# A minibinder against a putative 3-methyladenine DNA glycosylase

The binder covers a surface with two neighboring parts: a loop that presents a tyrosine and a glycine before running into a strand, and a polar patch with arginines and an asparagine. This surface belongs to a putative 3-methyladenine DNA glycosylase from Actinomycetes. The binder is a helical protein of 65 residues.

Target sequence: MPIDFLQPADIVAPQLLGCTLTHGGVGIRITEVEAYLDSTDEAAHTYRGKTPRNAAMFGPGGHMYVYISYGIHRAGNIVCGPEGTGQGVLLRAGEVVSGESIAQSRRGEGIPHARLAQGPGNFGQALGLEISDNHASVFGPSFLISDRVETPEIVRGPRIGISKNTEALLRFWIPNDPTVSGRRGYPKE

Starting binder sequence: HLTPEQRALRKELRAFLKAAGSSAKTPEDLAALYLEYKKTIPGHLDDFAIGAYERFYERYVEENQ

Computed backbone of the complex, before any changes:
């Protein structure tokens, strides 16, 4: 079943796990994501409203929002929710399943397979994200999101690297997958 | 616990970041300096180094606003 990107980001996020995102000759099976909600989520880039930097997040669902973080990373998000709501899913980690030689050349020599796309910056580098990819549809031609073959086990917990709204359980991952960038085991009770 | 290799890199990286932060005039300068330094870091230590850089970058941006 194709993902309905009109759904809220916290509904879409777990549906992305196990799907493959393909771009620039590289395919990455998504294993860790985070949902960022609109004006009610202080951790979201869109909390204070639309800016030129985050404009893509206010466009139609199923489109890319790409931003530079820490001056060195291109982090990728897939926009969710009705147009204008400012929701999205951050792509945090995955397994390179096609185009590995391309992903390796982008990431550098000596990077193990499990770490090629482990972390939002590494994911974006492996996939070859650029700021010019803003607004690109994940239904082609530049990006293609492919349905998962089977639904993986999915767990959720607090997001990583945020200082606000830290109790929200909006990070989703495939437990014990070696590509997951944060805590990859089961969450504690 | 840090491995001995991580502990040695942390010491070297802290010295690098302090020097880079002093010489950089913009966050873009700092990023460029780190990207060049990163080429000398073994791949298995890459994620460890990036974490330290990210924390330093955040402080640098806040202190130079």
């Amino acid at each position: 079943m194709p993902i309905d990107f009109l759904q809220p980001a916290d509904i879409v996020a777990p549906q992305l796990l196990g799907c493959t995102l393909t771009h620039g000759g590289v395919g990455i099976r998504i294993t860790e994501v985070e949902a960022y909600l609109d004006s009610t989520d202080e951790a979201a880039h869109t909390y204070r409203g639309k800016t030129p930097r985050n404009a893509a997040m206010f466009g139609p669902g199923g489109h890319m929002y790409v931003y530079i973080s820490y001056g060195i990373h291109r982090a990728g998000n897939i926009v969710c929710g009705p147009e204008g709501t400012g929701q999205g899913v951050l792509l945090r980690a995955g397994e390179v399943v096609s185009g590995e030689s391309i992903a390796q050349s982008r990431r550098g020599e000596g990077i193990p397979h499990a770490r090629l796309a482990q972390g939002p910056g590494n994911f974006g580098q492996a996939l070859g994200l650029e700021i010019s990819d803003n607004h690109a549809s994940v239904f082609g031609p530049s990006f293609l999101i492919s349905d998962r073959v089977e639904t993986p086990e999915i767990v959720r917990g607090p997001r990583i690297g945020i200082s606000k709204n830290t109790e929200a359980l909006l990070r989703f991952w495939i437990p014990n997958d070696p590509t997951v960038s944060g805590r990859r085991g089961y969450p504690k009770e | 616990h840090l491995t001995p290799e991580q502990r040695a890199l942390r010491k070297e990286l802290r010295a690098f970041l302090k020097a880079a932060g002093s010489s950089a005039k913009t966050p873009e300068d700092l990023a460029a300096l780190y990207l060049e330094y990163k080429k000398t870091i073994p791949g298995h230590l890459d994620d460890f180094a990036i974490g330290a850089y990210e924390r330093f970058y955040e402080r640098y941006v806040e202190e130079n606003q």

On the target, the loop and strand supply Tyr70, Gly71, Ile72 and His73, while the polar patch holds Arg107, Arg115 and Asn122. Every structure and every effect on binding described here comes from computer modelling rather than measurement. Each variant is made from the best design so far, the incumbent, and compared with it. All substitutions are in the binder.

## The arginine patch

The binder's Lys38, in helix 2, lies near the target's Arg107, another positive charge. What does K38A do?

Predicted binding is reduced, and the starting design stays. The model cannot place this variant with confidence, so contacts do not explain why removing an apparent repulsion is unfavorable.

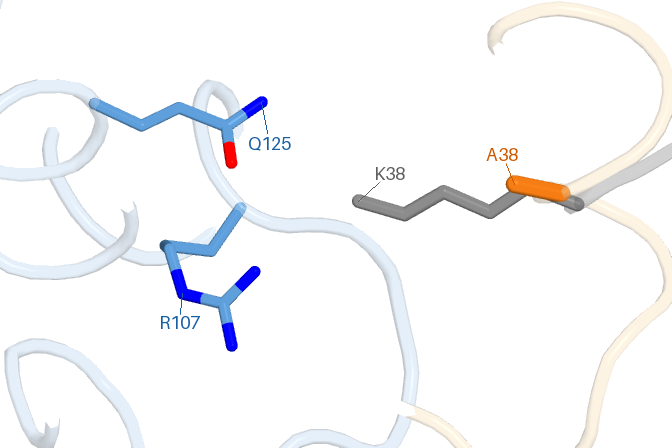
K38A near the target's Arg107 and Gln125, with the old side chain gray, the new one orange and target residues blue. Throughout, dashed lines are the polar contacts of just the one model drawn; a bond that most other predictions lack is treated as absent in the text.

Asp46, in the binder's helix 3, forms a salt bridge with the target's Arg107. How does D46S compare?

It ranks higher and becomes the incumbent. Ser46 only grazes Arg107, and the binder's Ile50 stops packing against the target's His73. The binder's Asp47, however, now pairs with Arg107 as well as its original partner, Arg115. One possible reading is that the adjacent carboxylates were competing, and that Asp47 serves this patch better alone.

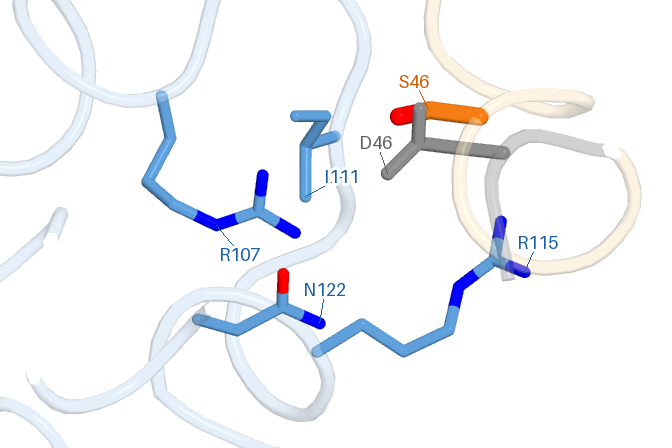
D46S with the target's Arg107, Ile111, Arg115 and Asn122.

The backbone of the binder's His44 hydrogen-bonds to the target's Arg115. What follows from H44Y?

Predicted binding is essentially unchanged, so His44 is kept. Tyr44 makes a backbone-to-backbone hydrogen bond with the target's Glu109 and rests against Gly110, apparently trading one contact for others of similar worth.

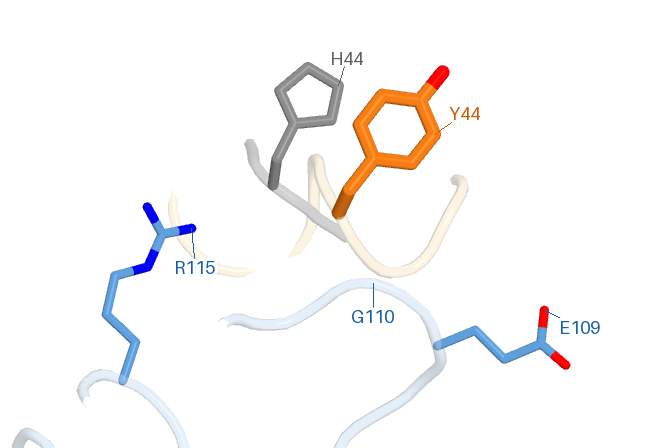
H44Y with the target's Glu109, Gly110 and Arg115.

## The tyrosine loop and adjoining strand

The binder's Glu54 and Glu58 both lie against the target's Tyr70. Glu54 also hydrogen-bonds to the target's His73, and Glu58 to Tyr70 itself. What happens with E54Q and E58Q together?

The variant scores far below the incumbent. Gln54 still meets Tyr70 but loses the bond to His73, and Gln58 hardly reaches Tyr70. Elsewhere in the binder, Ile50 regains His73 and His44 loses its bond to Arg115. Carboxylates accept hydrogen bonds more strongly than amides, which may matter here, though the two substitutions cannot be judged separately.

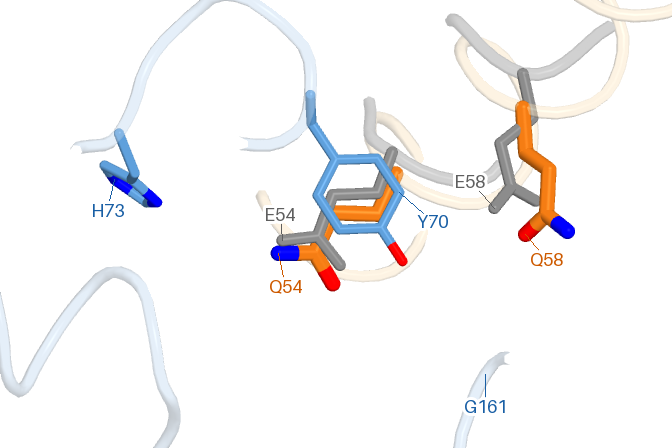
E54Q and E58Q with the target's Tyr70, His73 and Gly161.

Ala31, in the binder's helix 2, sits against the target's Gly71. How does A31L fare alongside E54M, which replaces the glutamate touching Tyr70 and His73?

The calculation strongly disfavors the pair and finds no reliable binding arrangement. Leucine may be too large for so close an approach to the loop, and methionine cannot reproduce glutamate's hydrogen bond. Either could be responsible.

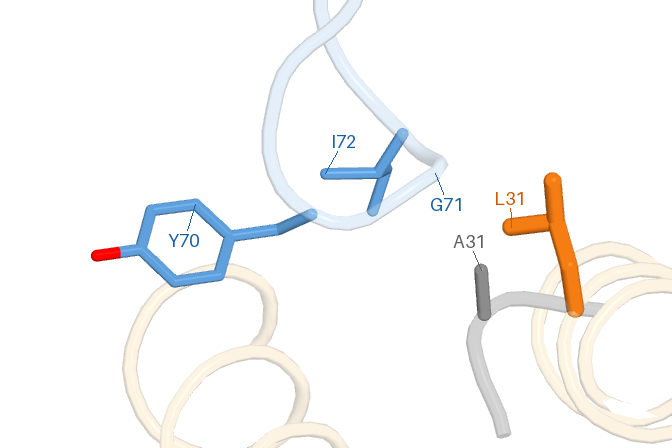
A31L with the target's Tyr70, Gly71 and Ile72.

The binder's Tyr57 packs against the target's Tyr70 and Gly71. What is the effect of Y57V?

Predicted binding is greatly reduced, and the binder's placement becomes uncertain. Valine is probably too short to cover the loop as the ring does, and its branching near the backbone suits a helix poorly.

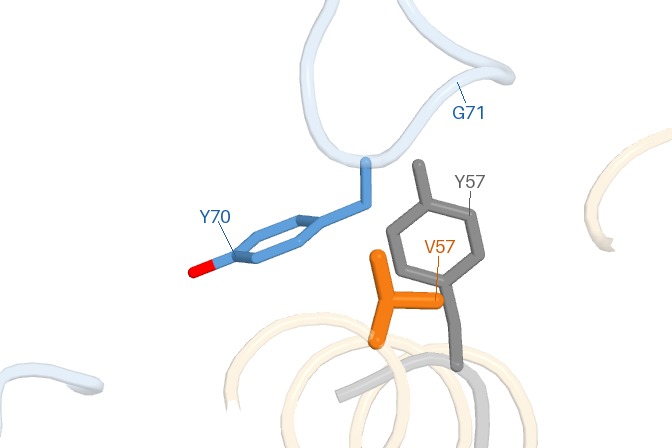
Y57V with the target's Tyr70 and Gly71.

The binder's Tyr53 lies against the target's Tyr70 and Ile72 and hydrogen-bonds to the Tyr70 backbone. Where does Y53L rank?

It ranks far lower, with no dependable model of the complex. Leucine is hydrophobic but has neither a flat ring nor a hydroxyl, so the loss may reflect packing, hydrogen bonding or both.

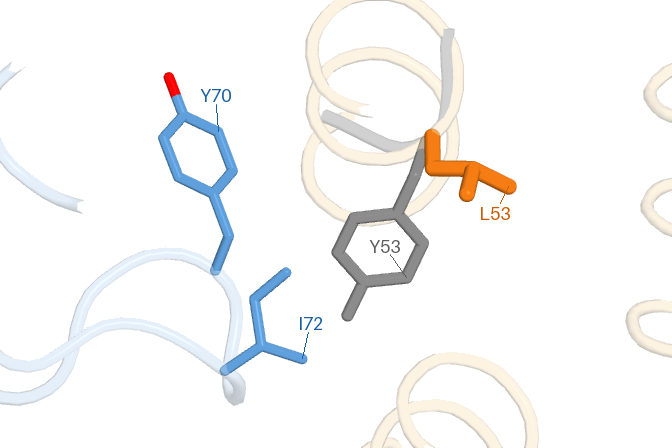
Y53L laid onto the earlier design's pose, with the target's Tyr70 and Ile72.

## Along helix 3

In the incumbent, Asp47 forms salt bridges with the target's Arg107 and Arg115 and a hydrogen bond with Asn122. What does D47Q do?

This substitution is computed to be highly unfavorable. Gln47 makes only glancing contact with those partners, and the backbone bond from the binder's His44 to Arg115 disappears. The patch seems to need a negative charge here, which a longer, neutral amide cannot supply.

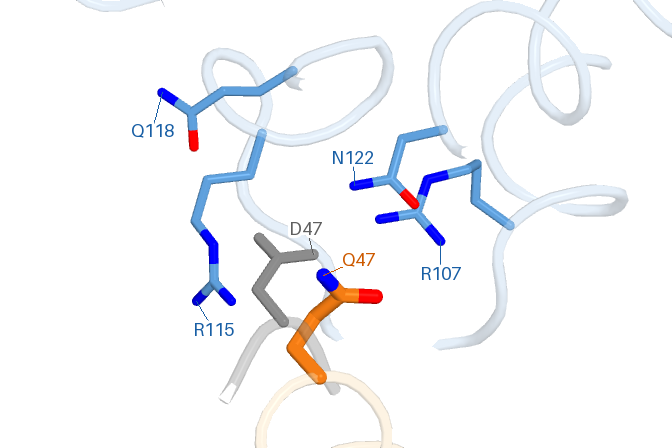
D47Q with the target's Arg107, Arg115, Gln118 and Asn122.

The binder's Gly43 brushes the target's loop at Glu109, Gly110 and Ile111, while Glu54 engages the target's Tyr70 and His73. How do G43Y and E54L perform together?

They score far below the incumbent, and the model settles on no trustworthy arrangement. A ring in place of glycine could crowd the loop, and leucine cannot hydrogen-bond to His73, but the share of each is unknown.

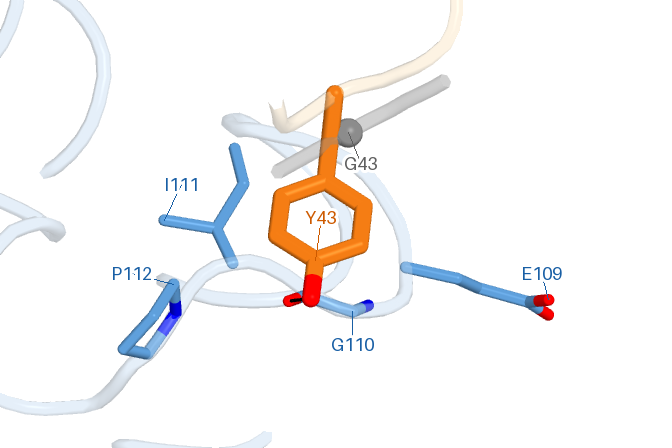
G43Y with the target's Glu109, Gly110, Ile111 and Pro112.

Suppose D47S replaces the aspartate that meets the target's arginines and Asn122, and E54I replaces the glutamate that meets Tyr70 and His73. What is the result?

Predicted binding is sharply reduced, and no bound position can be assigned with confidence. The variant removes a carboxylate from each part of the interface, plausibly weakening both, although neither substitution is tested alone.

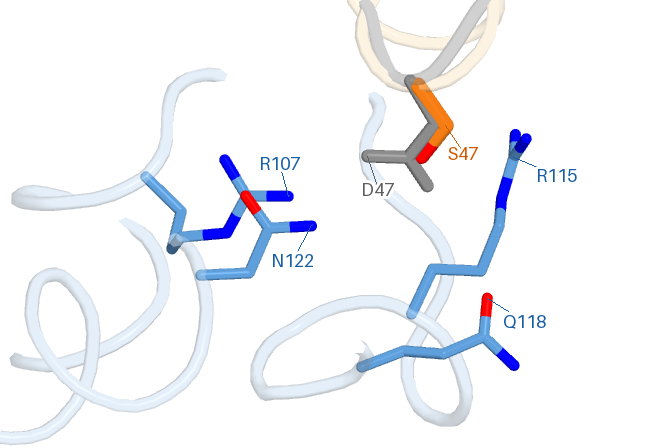
D47S laid onto the earlier design's pose, with the target's Arg107, Arg115, Gln118 and Asn122.

The binder's Glu58 rests on the target's Tyr70 and hydrogen-bonds to it. How does the calculation treat E58F?

It is strongly disfavored, and the modelled complex is too uncertain to show new contacts. Aromatic rings can stack, but a bulky, nonpolar ring may fit badly at this edge of the site.

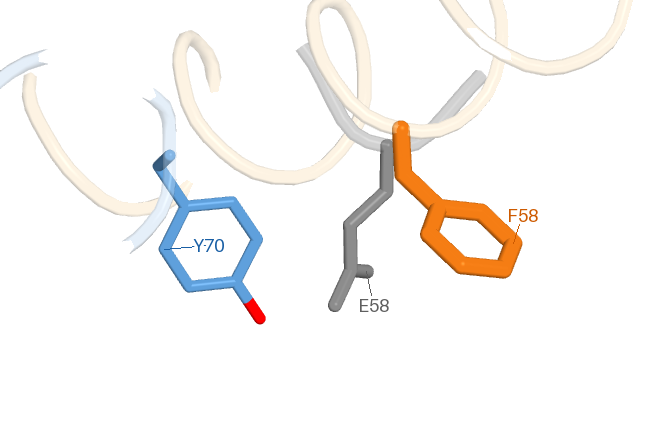
E58F with the target's Tyr70.

The binder's Ser46 lightly touches the target's Arg107, and Glu58 has its packing and hydrogen bond with Tyr70. What comes of S46E with E58L?

The variant ranks lower. Glu46 forms salt bridges with Arg107 and Arg115, Leu58 keeps the Tyr70 packing without the hydrogen bond, and the binder's Ile50 gains contact with Ile72 and His73. Meanwhile, the binder's His44 and Asp47 lose their hydrogen bonds to Arg115 and Asn122, respectively. An acid at position 46 may disturb its neighbors, consistent with D46S, but Leu58 could equally carry the cost.

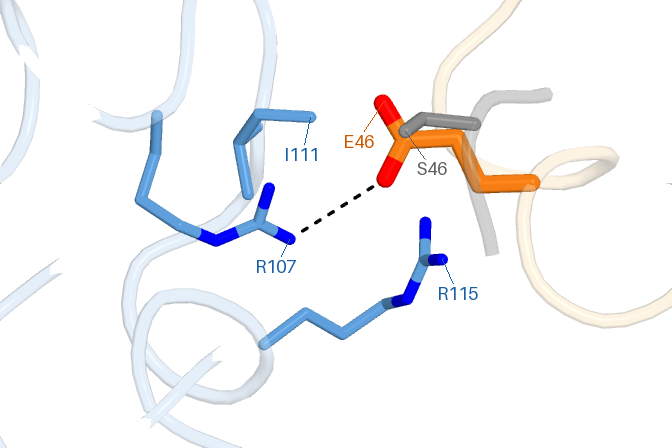
S46E with the target's Arg107, Ile111 and Arg115.

What if the binder's Asp47, partner to the target's Arg107, Arg115 and Asn122, undergoes D47Y?

Predicted binding is greatly reduced, with no convincing placement of the binder. Tyrosine, like glutamine and serine, lacks the negative charge, the simplest inference that fits all these variants. The incumbent still carries only D46S.

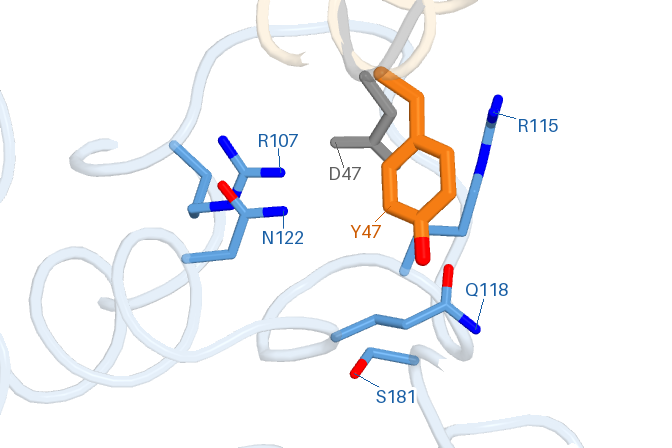
D47Y laid onto the earlier design's pose, with target residues including Arg107, Arg115 and Asn122.

## On and beside the contact face

Neither Gly51 nor Tyr60, both in the binder's helix 3, keeps any consistent contact with the target. How does a variant with G51K and Y60W compare?

It scores above the incumbent, and both substitutions are carried forward. Neither new residue engages the target steadily, and the binder's Tyr57 loses its contact with Gly71, so the contacts do not explain the gain. Replacing glycine with lysine might stabilize the helix, but the tryptophan may also contribute.

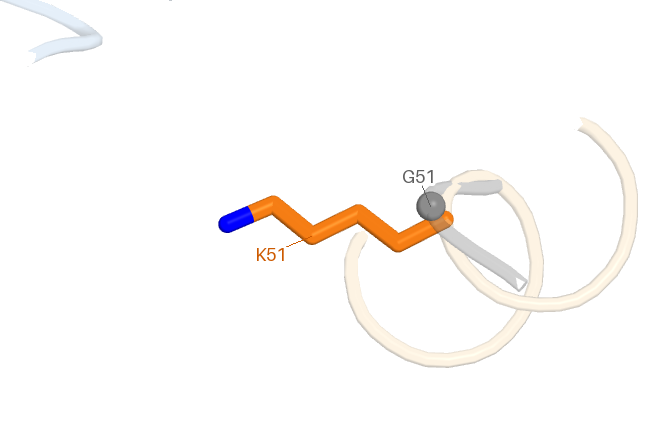
G51K, with no target residue close enough to be drawn.

In this incumbent, Gly43 makes a backbone-to-backbone hydrogen bond with the target's Glu109. What does G43L do?

The substitution is computed to be very unfavorable. Leu43 lies against the target's Gly108 and Glu109 without that bond. The binder's Ile50 gains packing on His73, while Asp47 loses its bond to Asn122. A large side chain here probably displaces the helix, which would also fit the variant containing G43Y.

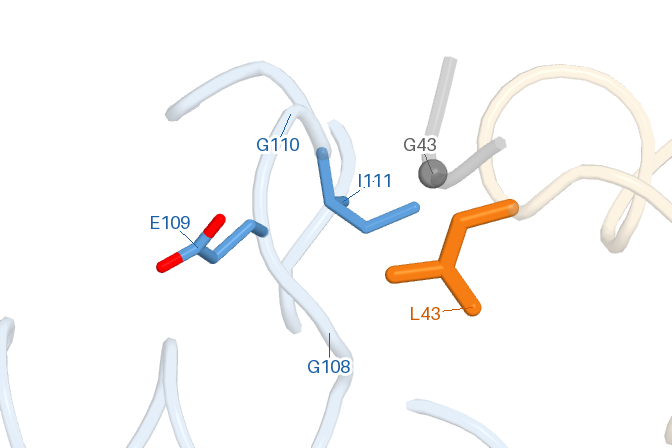
G43L with the target's Gly108, Glu109, Gly110 and Ile111.

The binder's Ile50 only skims the target's His73, Arg107 and Asn122. What is the effect of I50N?

Predicted binding is improved, and Asn50 joins the incumbent. It too makes only faint contact, with the target's Ile72, His73 and Asn122, so no new bond accounts for the result. A small polar side chain may suit these largely polar surroundings better than a loosely packed hydrophobic one.

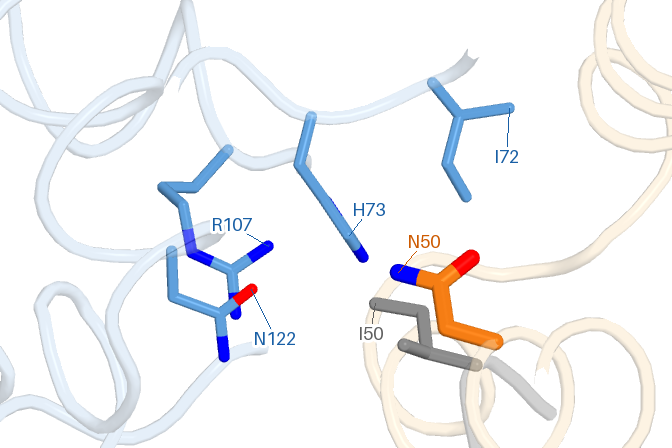
I50N with the target's Ile72, His73, Arg107 and Asn122.

The binder's Glu58 still packs against and hydrogen-bonds to the target's Tyr70. Where does E58N rank?

It ranks about level with the incumbent, which keeps Glu58. Asn58 scarcely touches Tyr70, suggesting that neither the charge nor the contact is essential in this design. Polarity may be what separates it from phenylalanine and leucine. The result also points to position 54 in the earlier glutamine pair, though that pair was made on a different incumbent.

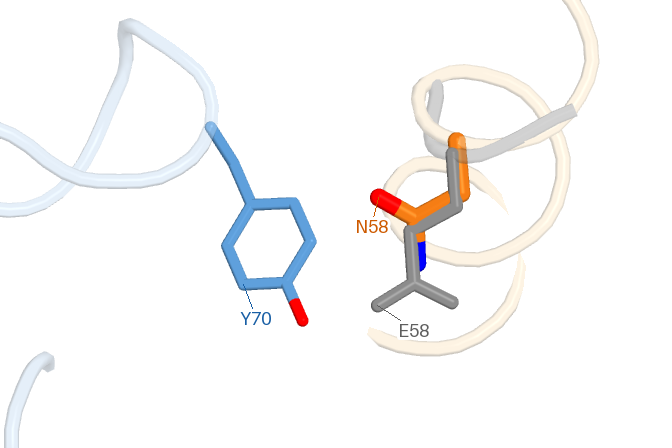
E58N with the target's Tyr70.

## The whole interface

The best design carries D46S, I50N, G51K and Y60W. It ranks far higher than the starting design, and its interface is predicted with confidence.

Final binder sequence: HLTPEQRALRKELRAFLKAAGSSAKTPEDLAALYLEYKKTIPGHLSDFANKAYERFYERWVEENQ

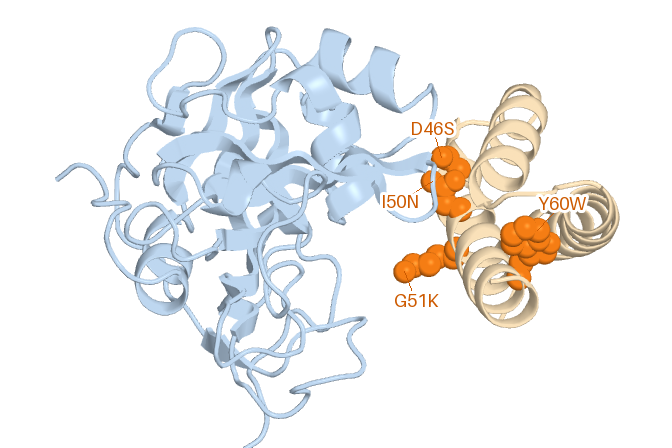
The final complex, with the target pale blue, the binder pale orange and side chains that differ from the start shown as orange spheres.

Against the target's tyrosine loop and strand, the predictions favor tyrosines at binder positions 53 and 57. Both pack against Tyr70, and Tyr53 also bonds to its backbone. Ala31 fits against the target's Gly71, while Tyr34 and Leu35, never varied, cover Ile72. Glu54 links Tyr70 with His73, and every variant replacing it ranks far lower, although each also carries another substitution.

At the arginine patch, the predictions favor aspartate at binder position 47, which in the final model pairs with Arg107 and hydrogen-bonds to Asn122. They favor small, neutral, polar neighbors at 46 and 50, and glycine at 43. Position 58 accepts glutamate or asparagine, and Lys51 with Trp60 is favored as a pair without steady target contact.

The calculations argue against removing the charge at 47, exchanging the tyrosines at 53 or 57 for smaller aliphatic residues, and placing bulky hydrophobic groups at 43 or 58. They also give no support to an acid at 46, despite the salt bridges it can form.